# Designing a minibinder against an AbiV family protein

The target is an AbiV family abortive infection protein from Kibdelosporangium philippinense.

Target sequence: MEMTREDLVALRDASVQNAVSLLHDAQLLYLGSRWAGAHGMATLAVEEAGKAWLCHQKLIGLPGITRQDLSSHAHKAIAARQMIATVQQASEKIFNLDEVYGEHHDYAADCDFYLRMAGFYVDLTEHGVVGGANSITEDQASSSMVVAEVAVRMAKTLPEWELPDREPDQVNAWLVNLSNRQLGKEAE

Starting binder, 63 residues: MSDEEKMQRIYQRQRAMLVRMARRVLRANGVEPSPDPDETVEQAAASPDPRARLLARWVRELP

Folding the sequences together gives this model.
């Protein structure tokens, strides 16, 4: 099923709102000392922020983003971290999702997924029974919440970005220049 | 820990991450960031780079 520009705007904006909601859920769980739940909700908030970023990149003309990417845990987590890196480094480096997903996975994104599963399920391994709610520490929960807070703050800026009405050349350079303009408006 | 202490721990960690991000942006602009995080925030707030200024604002918005 093809996604229209209207569908992408609606999905981006809904994903931002859902990321905010999931981060609030993580905060409630953290206050209740529910570390595994807080960690899990925080990583889901990161994924929803990453989904918003993928929608936005497709809206501004970055090729190679598929509907399946928008439902992949790994692609969404990697997208959120790439969004954060864009602010941190002022990089003009071309963001190419095919290179990231086709040859290599971000090890950190894989670790977040495994740690989330460890907090939600018990399992039998060659080393005995592992996992469950007590397998996630306060430090792990708070670390994921810090990442989620930044990802959500950045995703909240996306609906205010100007969308192109022309074919993009050098999309990554244009994206960096546009994000600097929008972040400059927010900093004012 | 009380609810207030838990939230303060989150805010302290959030502050540390935002300061690290600001330091990277300052270095990208040729400015060596201070080892004192409060001075780093002042440097970022005065930066010509809007990303540094936004990060400084986010730090200042924390409780």
């Amino acid at each position: 099923m093809e996604m229209t520009r209207e569908d992408l705007v609606a999905l981006r904006d809904a994903s931002v709102q859902n990321a905010v909601s999931l981060l609030h859920d993580a905060q409630l769980l953290y206050l209740g000392s529910r570390w595994a739940g807080a960690h899990g909700m925080a990583t889901l908030a990161v994924e929803e922020a990453g989904k918003a970023w993928l929608c936005h990149q497709k809206l501004i003309g970055l090729p190679g983003i598929t509907r399946q990417d928008l439902s992949s845990h790994a692609h969404k987590a990697i997208a959120a971290r790439q969004m954060i890196a864009t602010v941190q480094q002022a990089s003009e480096k071309i963001f190419n999702l095919d290179e990231v997903y086709g040859e290599h996975h971000d090890y950190a994104a894989d670790c977040d997924f495994y740690l989330r599963m460890a907090g939600f399920y018990v399992d039998l391994t060659e080393h005995g029974v592992v996992g469950g709610a007590n397998s996630i520490t306060e430090d792990q929960a708070s670390s994921s919440m810090v990442v989620a807070e930044v990802a959500v703050r950045m995703a909240k800026t996306l609906p205010e970005w100007e969308l192109p009405d022309r074919e993009p050349d050098q999309v990554n350079a244009w994206l960096v220049n546009l994000s600097n303009r929008q972040l400059g408006k927010e900093a004012e | 820990m009380s609810d207030e202490e838990k939230m303060q721990r989150i805010y302290q960690r959030q502050r540390a991450m935002l300061v690290r991000m600001a330091r990277r942006v300052l270095r990208a602009n040729g400015v060596e960031p201070s080892p004192d995080p409060d001075e780093t925030v002042e440097q970022a707030a005065a930066s010509p780079d809007p990303r540094a200024r936004l990060l400084a604002r986010w730090v200042r918005e924390l409780p």

All structures and binding outcomes here are computed predictions, not measurements.

## Trial 1

How is predicted binding affected by the binder mutations I10T+M17F?

Result: Negatively, so the starting design remains the incumbent, the best so far. In binder helix 1, Ile10 rests against target Tyr30, Ser142 and Met145, and Met17 against target Val146, Val147 and Val150. The variant cannot be placed reliably. Polar threonine or rigid phenylalanine may fit these largely nonpolar surfaces poorly.

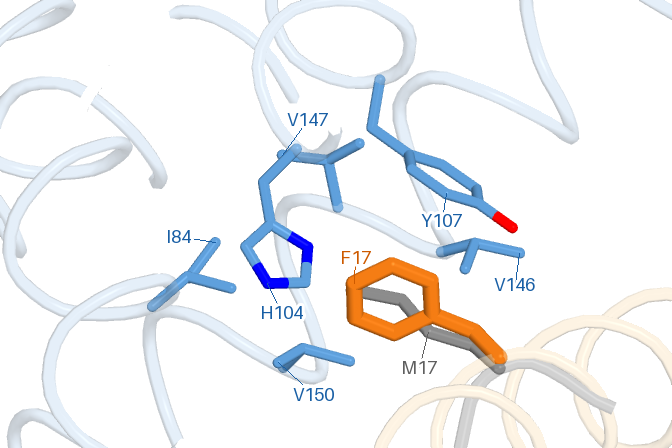
M17F near target Val146, Val147 and Val150, with the old side chain gray, the new one orange and target residues blue. Throughout, dashed lines are the polar contacts of just the one model drawn; the discussion ignores those that don't recur across predictions.

## Trial 2

Does the R13Q+R24Q variant retain less predicted affinity than the incumbent?

Result: Yes, it retains less, and its pose is uncertain. Binder Arg13, in helix 1, forms a salt bridge with target Asp139 and a hydrogen bond to target Ser142, while binder Arg24 only grazes the target. Losing Arg13's charge and reach is the likelier cause.

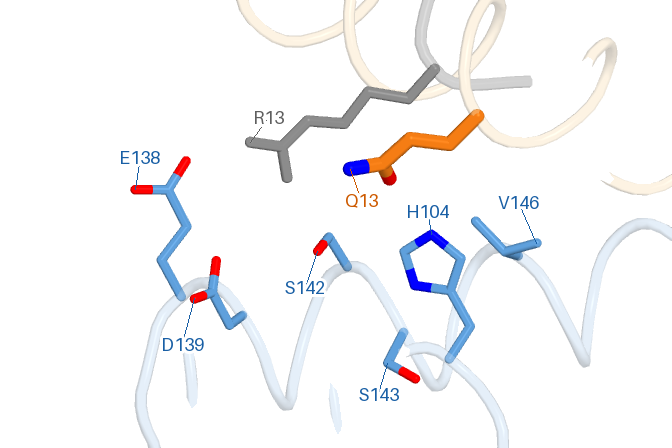
R13Q near target Asp139 and Ser142.

## Trial 3

Does D49N+W58Y hurt predicted binding?

Result: No, it helps greatly, and both mutations enter the incumbent. Binder loop position 49 has no lasting target contact before or after. In helix 3, Tyr58 keeps tryptophan's packing against target Arg153 and Met154 and adds packing and a hydrogen bond with target Thr157. Binder Gln14 also gains a hydrogen bond to target Arg153. A ring with a hydroxyl plausibly suits this partly polar patch, though neither mutation is tested alone.

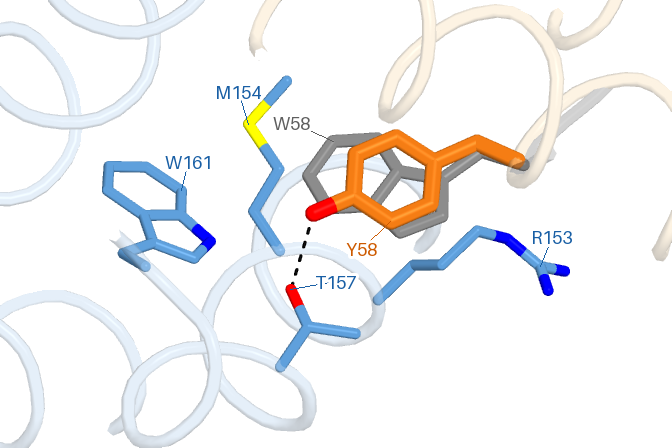
W58Y near target Arg153, Met154 and Thr157, with the old binder laid onto the new pose.

## Trial 4

What does Y58D+L62Y do to predicted recognition of the target?

Result: Recognition suffers badly, and no dependable pose emerges. Aspartate removes the ring that covers target Met154 and Thr157, probably the larger cost. Tyrosine adds bulk at binder position 62, where leucine only brushes target Arg153.

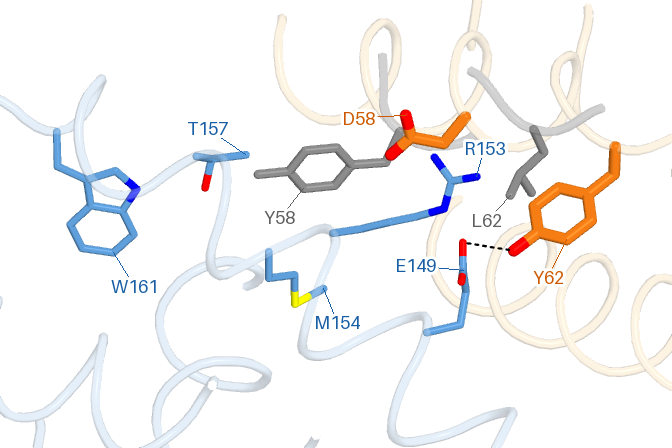
Y58D+L62Y near target Arg153, Met154 and Thr157.

## Trial 5

How is predicted binding affected by M1A+L55I?

Result: Very negatively. The binder's first residue gives up only a glancing contact, and Ile55 in helix 3 meets target Val87 as leucine does. However, binder Tyr58 loses its packing against target Thr157, and binder Gln14 its bond to target Arg153. Isoleucine's branch near the backbone may unsettle how the helix sits.

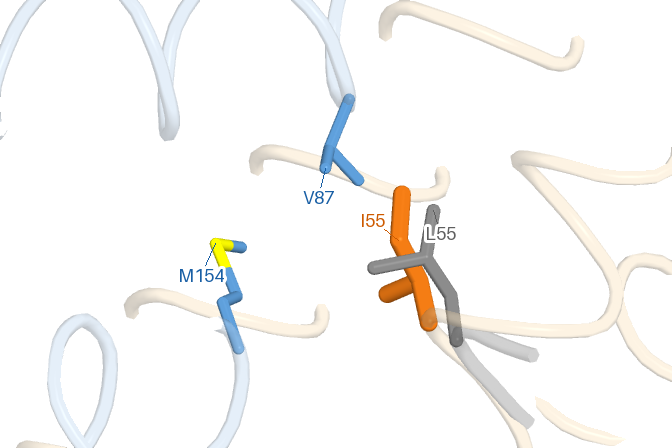
L55I near target Val87 and Met154.

## Trial 6

Does the M7V+I10E variant retain less predicted affinity than the incumbent?

Result: Yes, far less, and it has no trustworthy placement. Binder Met7 reaches target Gln27 and Leu31, which valine may be too short to do. Glutamate puts a charge where binder Ile10 nestles against target Tyr30, Ser142 and Val146, probably an unwelcome exchange.

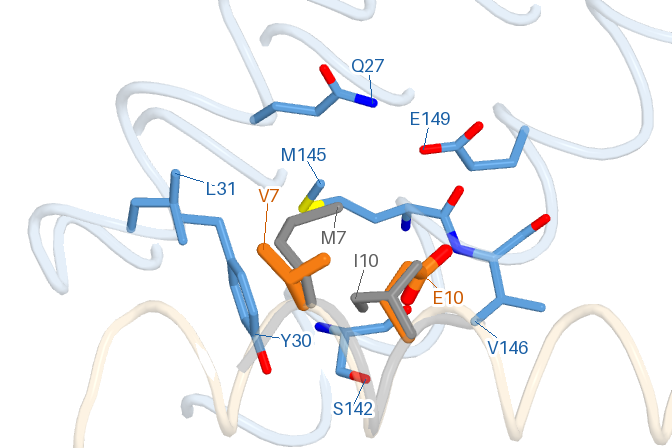
M7V+I10E near target Gln27, Tyr30, Leu31 and Val146, with the variant laid onto the earlier design's pose.

## Trial 7

Does V25A+R51P hurt predicted binding?

Result: Yes, severely. Binder Ala25 scarcely reaches target Gln88, which valine sits against. Binder Pro51 keeps target Val87 but loses arginine's contact with target Gln89 and its hydrogen bond to the backbone of target Thr86. New contacts with target Glu162 apparently do not compensate.

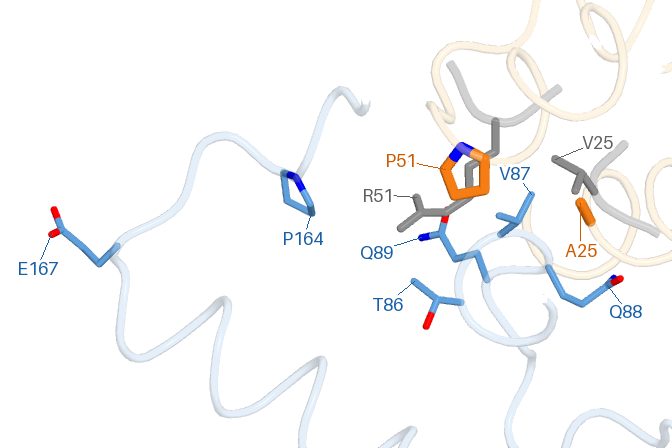
V25A+R51P near target Thr86, Val87, Gln88 and Gln89.

## Trial 8

Can you explain the effect of L55I+R57M on predicted recognition?

Result: Recognition suffers greatly, and the pose is unresolved. Neutral methionine cannot replace the salt bridge from binder Arg57, in helix 3, to target Glu160. L55I also appears in trial 5's setback, so the lost bridge need not be the cause.

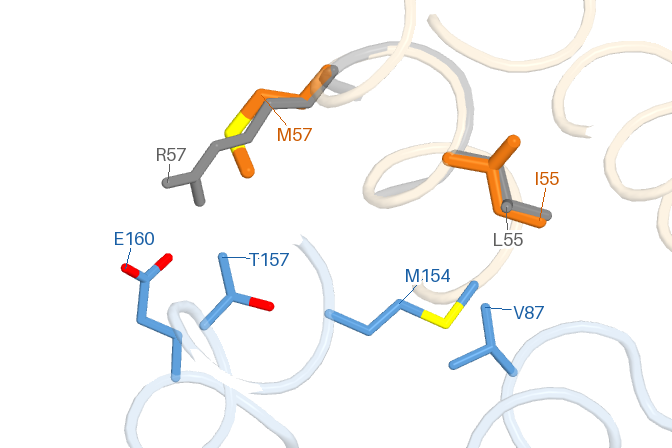
L55I+R57M near target Val87 and Glu160, with the variant laid onto the earlier design's pose.

## Trial 9

How is predicted binding affected by R9Y+L54F?

Result: Very negatively. Binder position 9, in helix 1, trades salt bridges with target Glu138 and Asp139 for packing against target Ser142. In helix 3, Phe54 keeps leucine's contact with target Trp161 and adds target Glu160. The lost charge or the extra bulk may be responsible.

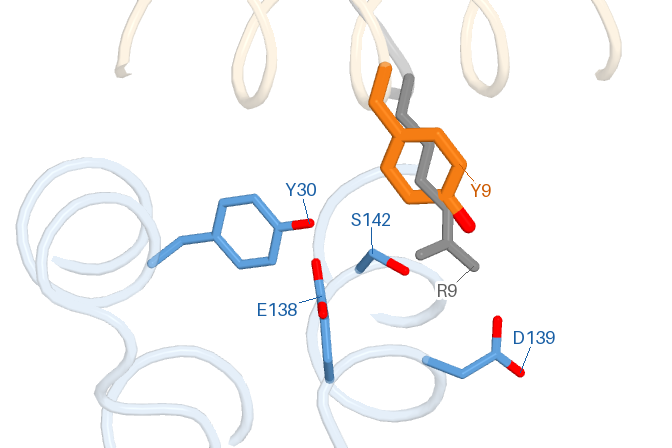
R9Y near target Glu138, Asp139 and Ser142.

## Trial 10

Does the K6R+E61Q variant retain less predicted affinity than the incumbent?

Result: Yes, far less. The binder shifts, and neither new residue holds a stable contact. Lost are binder Lys6's packing and hydrogen bonds around target Tyr30, Leu31 and Ser33, and binder Glu61's salt bridge with target Arg153. With the whole pose moved, neither mutation can be singled out.

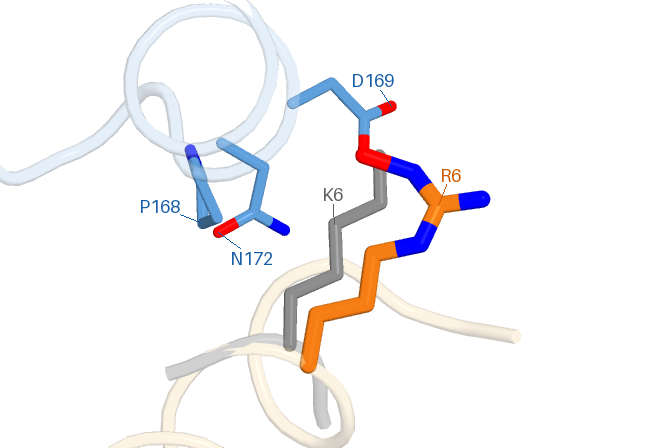
K6R near target Pro168, Asp169 and Asn172, with the old binder laid onto the new pose.

## Trial 11

Does M17L+L18H hurt predicted binding?

Result: Yes, severely, and the binder's position becomes uncertain. Both helix 1 residues lean on target Val150, with Met17 also reaching target Val146. Polar histidine probably suits this greasy surface poorly, and leucine may lack methionine's reach.

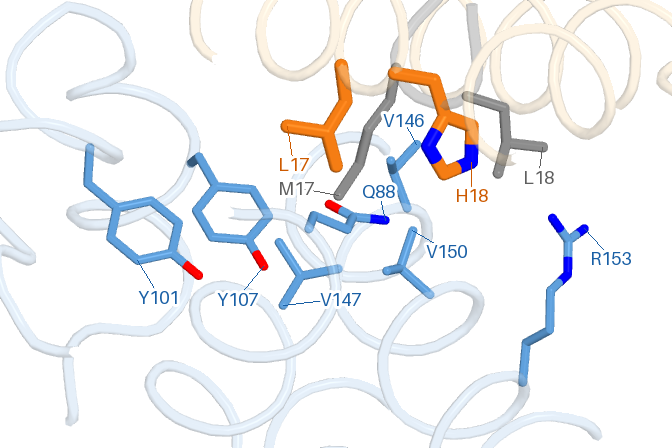
M17L+L18H near target Val146 and Val150.

## Trial 12

What is the effect of R9H+R51M on predicted recognition?

Result: Recognition suffers badly. Binder His9 makes no lasting contact, forfeiting the bridges to target Glu138 and Asp139. Binder Met51 touches target Val87 and Trp161 but, like proline, lacks the hydrogen bond to target Thr86. Either lost arginine could account for the drop.

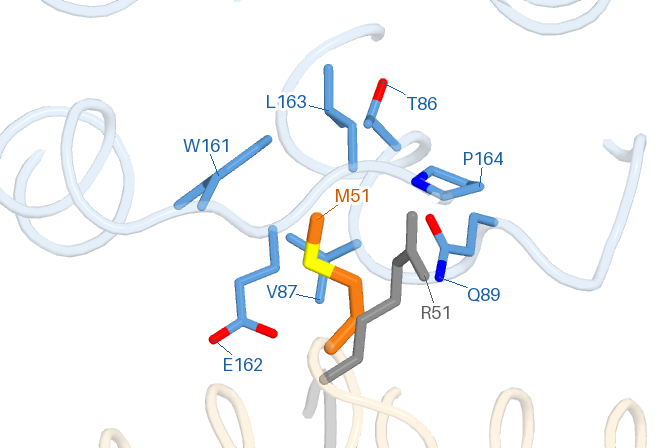
R51M near target Thr86, Val87 and Trp161.

## Trial 13

How is predicted binding affected by K6R+Q14V?

Result: Positively, and both mutations join the incumbent. Binder Arg6 reproduces lysine's contacts with target Tyr30, Leu31 and Ser33, so K6R does not always displace the binder. In helix 1, Val14 keeps target Glu149 and gains target Val146, giving up target Val150 and the bond to target Arg153. Nonpolar packing at position 14 may explain the gain, though it is not isolated. The salt bridges from binder Arg9 to target Glu138 and binder Glu61 to target Arg153 disappear, so neither seems essential.

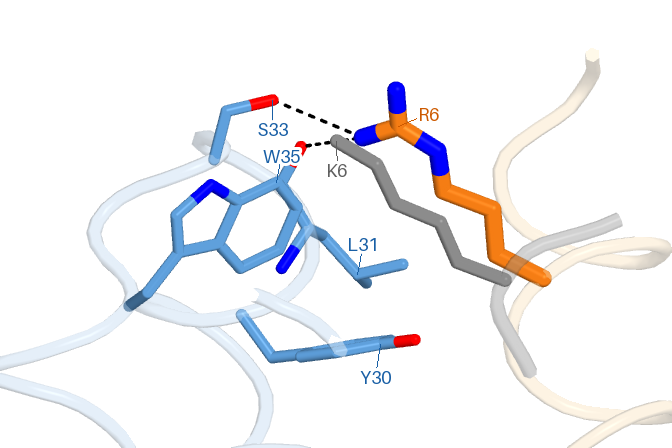
K6R near target Tyr30, Leu31 and Ser33.

## Trial 14

Does the L18H+L54M variant retain less predicted affinity than the incumbent?

Result: Yes, far less. Binder His18 still meets target Val150 and binder Met54 still meets target Trp161, while binder Tyr58 loses target Arg153. These contacts hardly explain so large a drop, although burying polar histidine could be costly, as in trial 11.

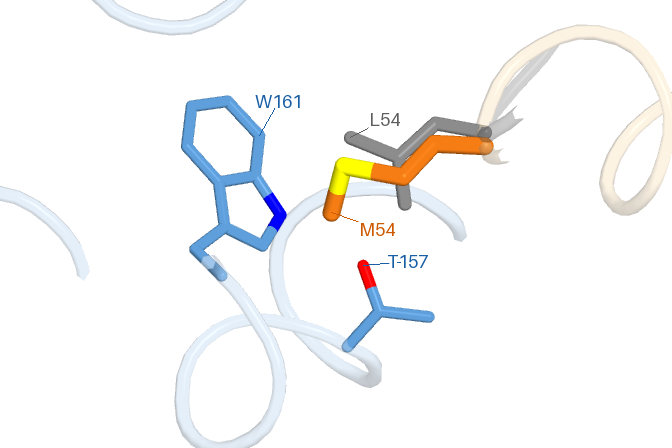
L54M near target Thr157 and Trp161.

## Trial 15

Does R20Q+R53K hurt predicted binding?

Result: No, it is essentially unchanged, and the incumbent stays. Neither binder position, in helices 1 and 3 respectively, engages the target consistently before or after, which probably explains the tolerance.

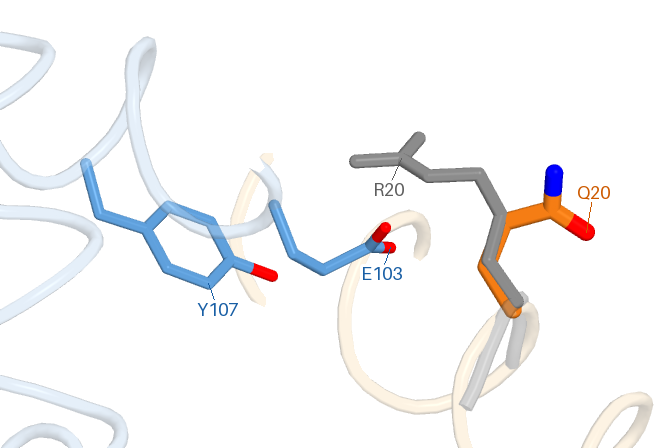
R20Q near target Glu103 and Tyr107.

## Trial 16

How does L55A+Y58R bear on predicted recognition?

Result: Recognition suffers greatly. Binder Ala55 no longer reaches target Val87. Binder Arg58 keeps target Met154 and the hydrogen bond to target Thr157, but loses target Arg153 and Trp161. Binder Arg51 also lets go of target Thr86 and Val87. That hydrogen bond evidently cannot make up for the lost packing.

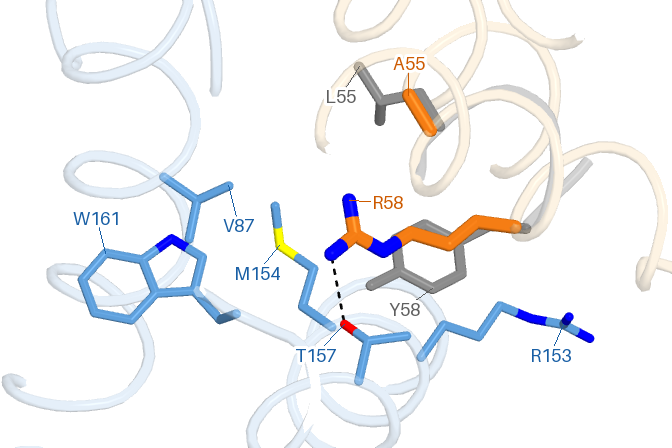
L55A+Y58R near target Val87, Arg153, Met154 and Thr157.

## Trial 17

How is predicted binding affected by R6A+Y58W?

Result: It isn't, really, and the incumbent stays. Binder Ala6 only skims target Tyr30 and Leu31, losing arginine's hydrogen bonds. Binder Trp58 loses tyrosine's hydrogen bonds but lies against target Val87, Met154, Thr157 and Trp161. Either both changes are tolerated or they offset each other, so tyrosine's hydroxyl may not explain trial 3.

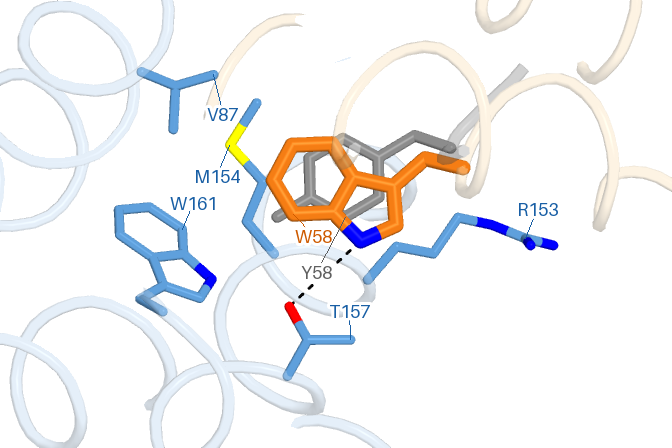
Y58W near target Val87, Met154, Thr157 and Trp161.

## What this target wants from a binder

The best design comes from trial 13 and carries K6R+Q14V+D49N+W58Y. It is predicted to bind far better than the start, with a confidently modelled interface.

Final sequence: MSDEERMQRIYQRVRAMLVRMARRVLRANGVEPSPDPDETVEQAAASPNPRARLLARYVRELP

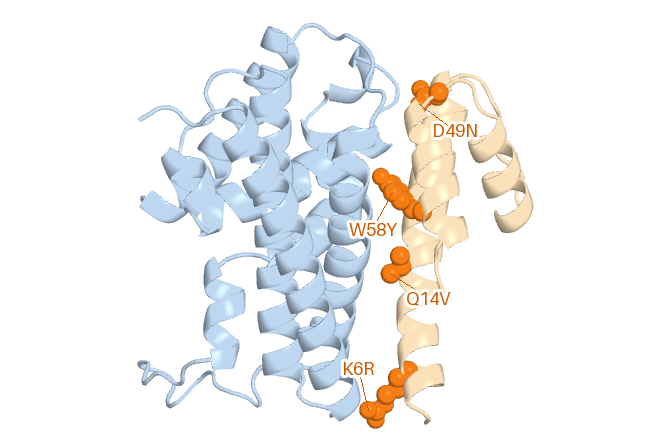
The final complex, with the target pale blue, the binder pale orange and side chains that differ from the start as orange spheres.

Because mutations come in pairs, single-position lessons are inferences. Along binder helix 1, the predictions favor a nonpolar stripe: Met7 and Ile10 at target Leu31 and Tyr30, Val14, Met17 and Leu18 at target Val146 and Val150, and Met21 and Val25 at target Gln88. Binder Arg13 adds hydrogen bonds to target Ser142 and Ser143.

On helix 3, they favor an aromatic ring at position 58 over target Met154 and Thr157, with leucines at 54 and 55 against target Trp161 and Val87. Arginine appears useful at 51, for the backbone of target Thr86, and at 57, for target Glu160. Binder positions 20 and 53, and perhaps 6, look more forgiving.

The predictions argue against polar or charged residues at binder positions 10 and 18, charged replacements for the ring at 58, and isoleucine or alanine at 55. They also counsel caution in removing the arginines at 9, 13, 51 and 57.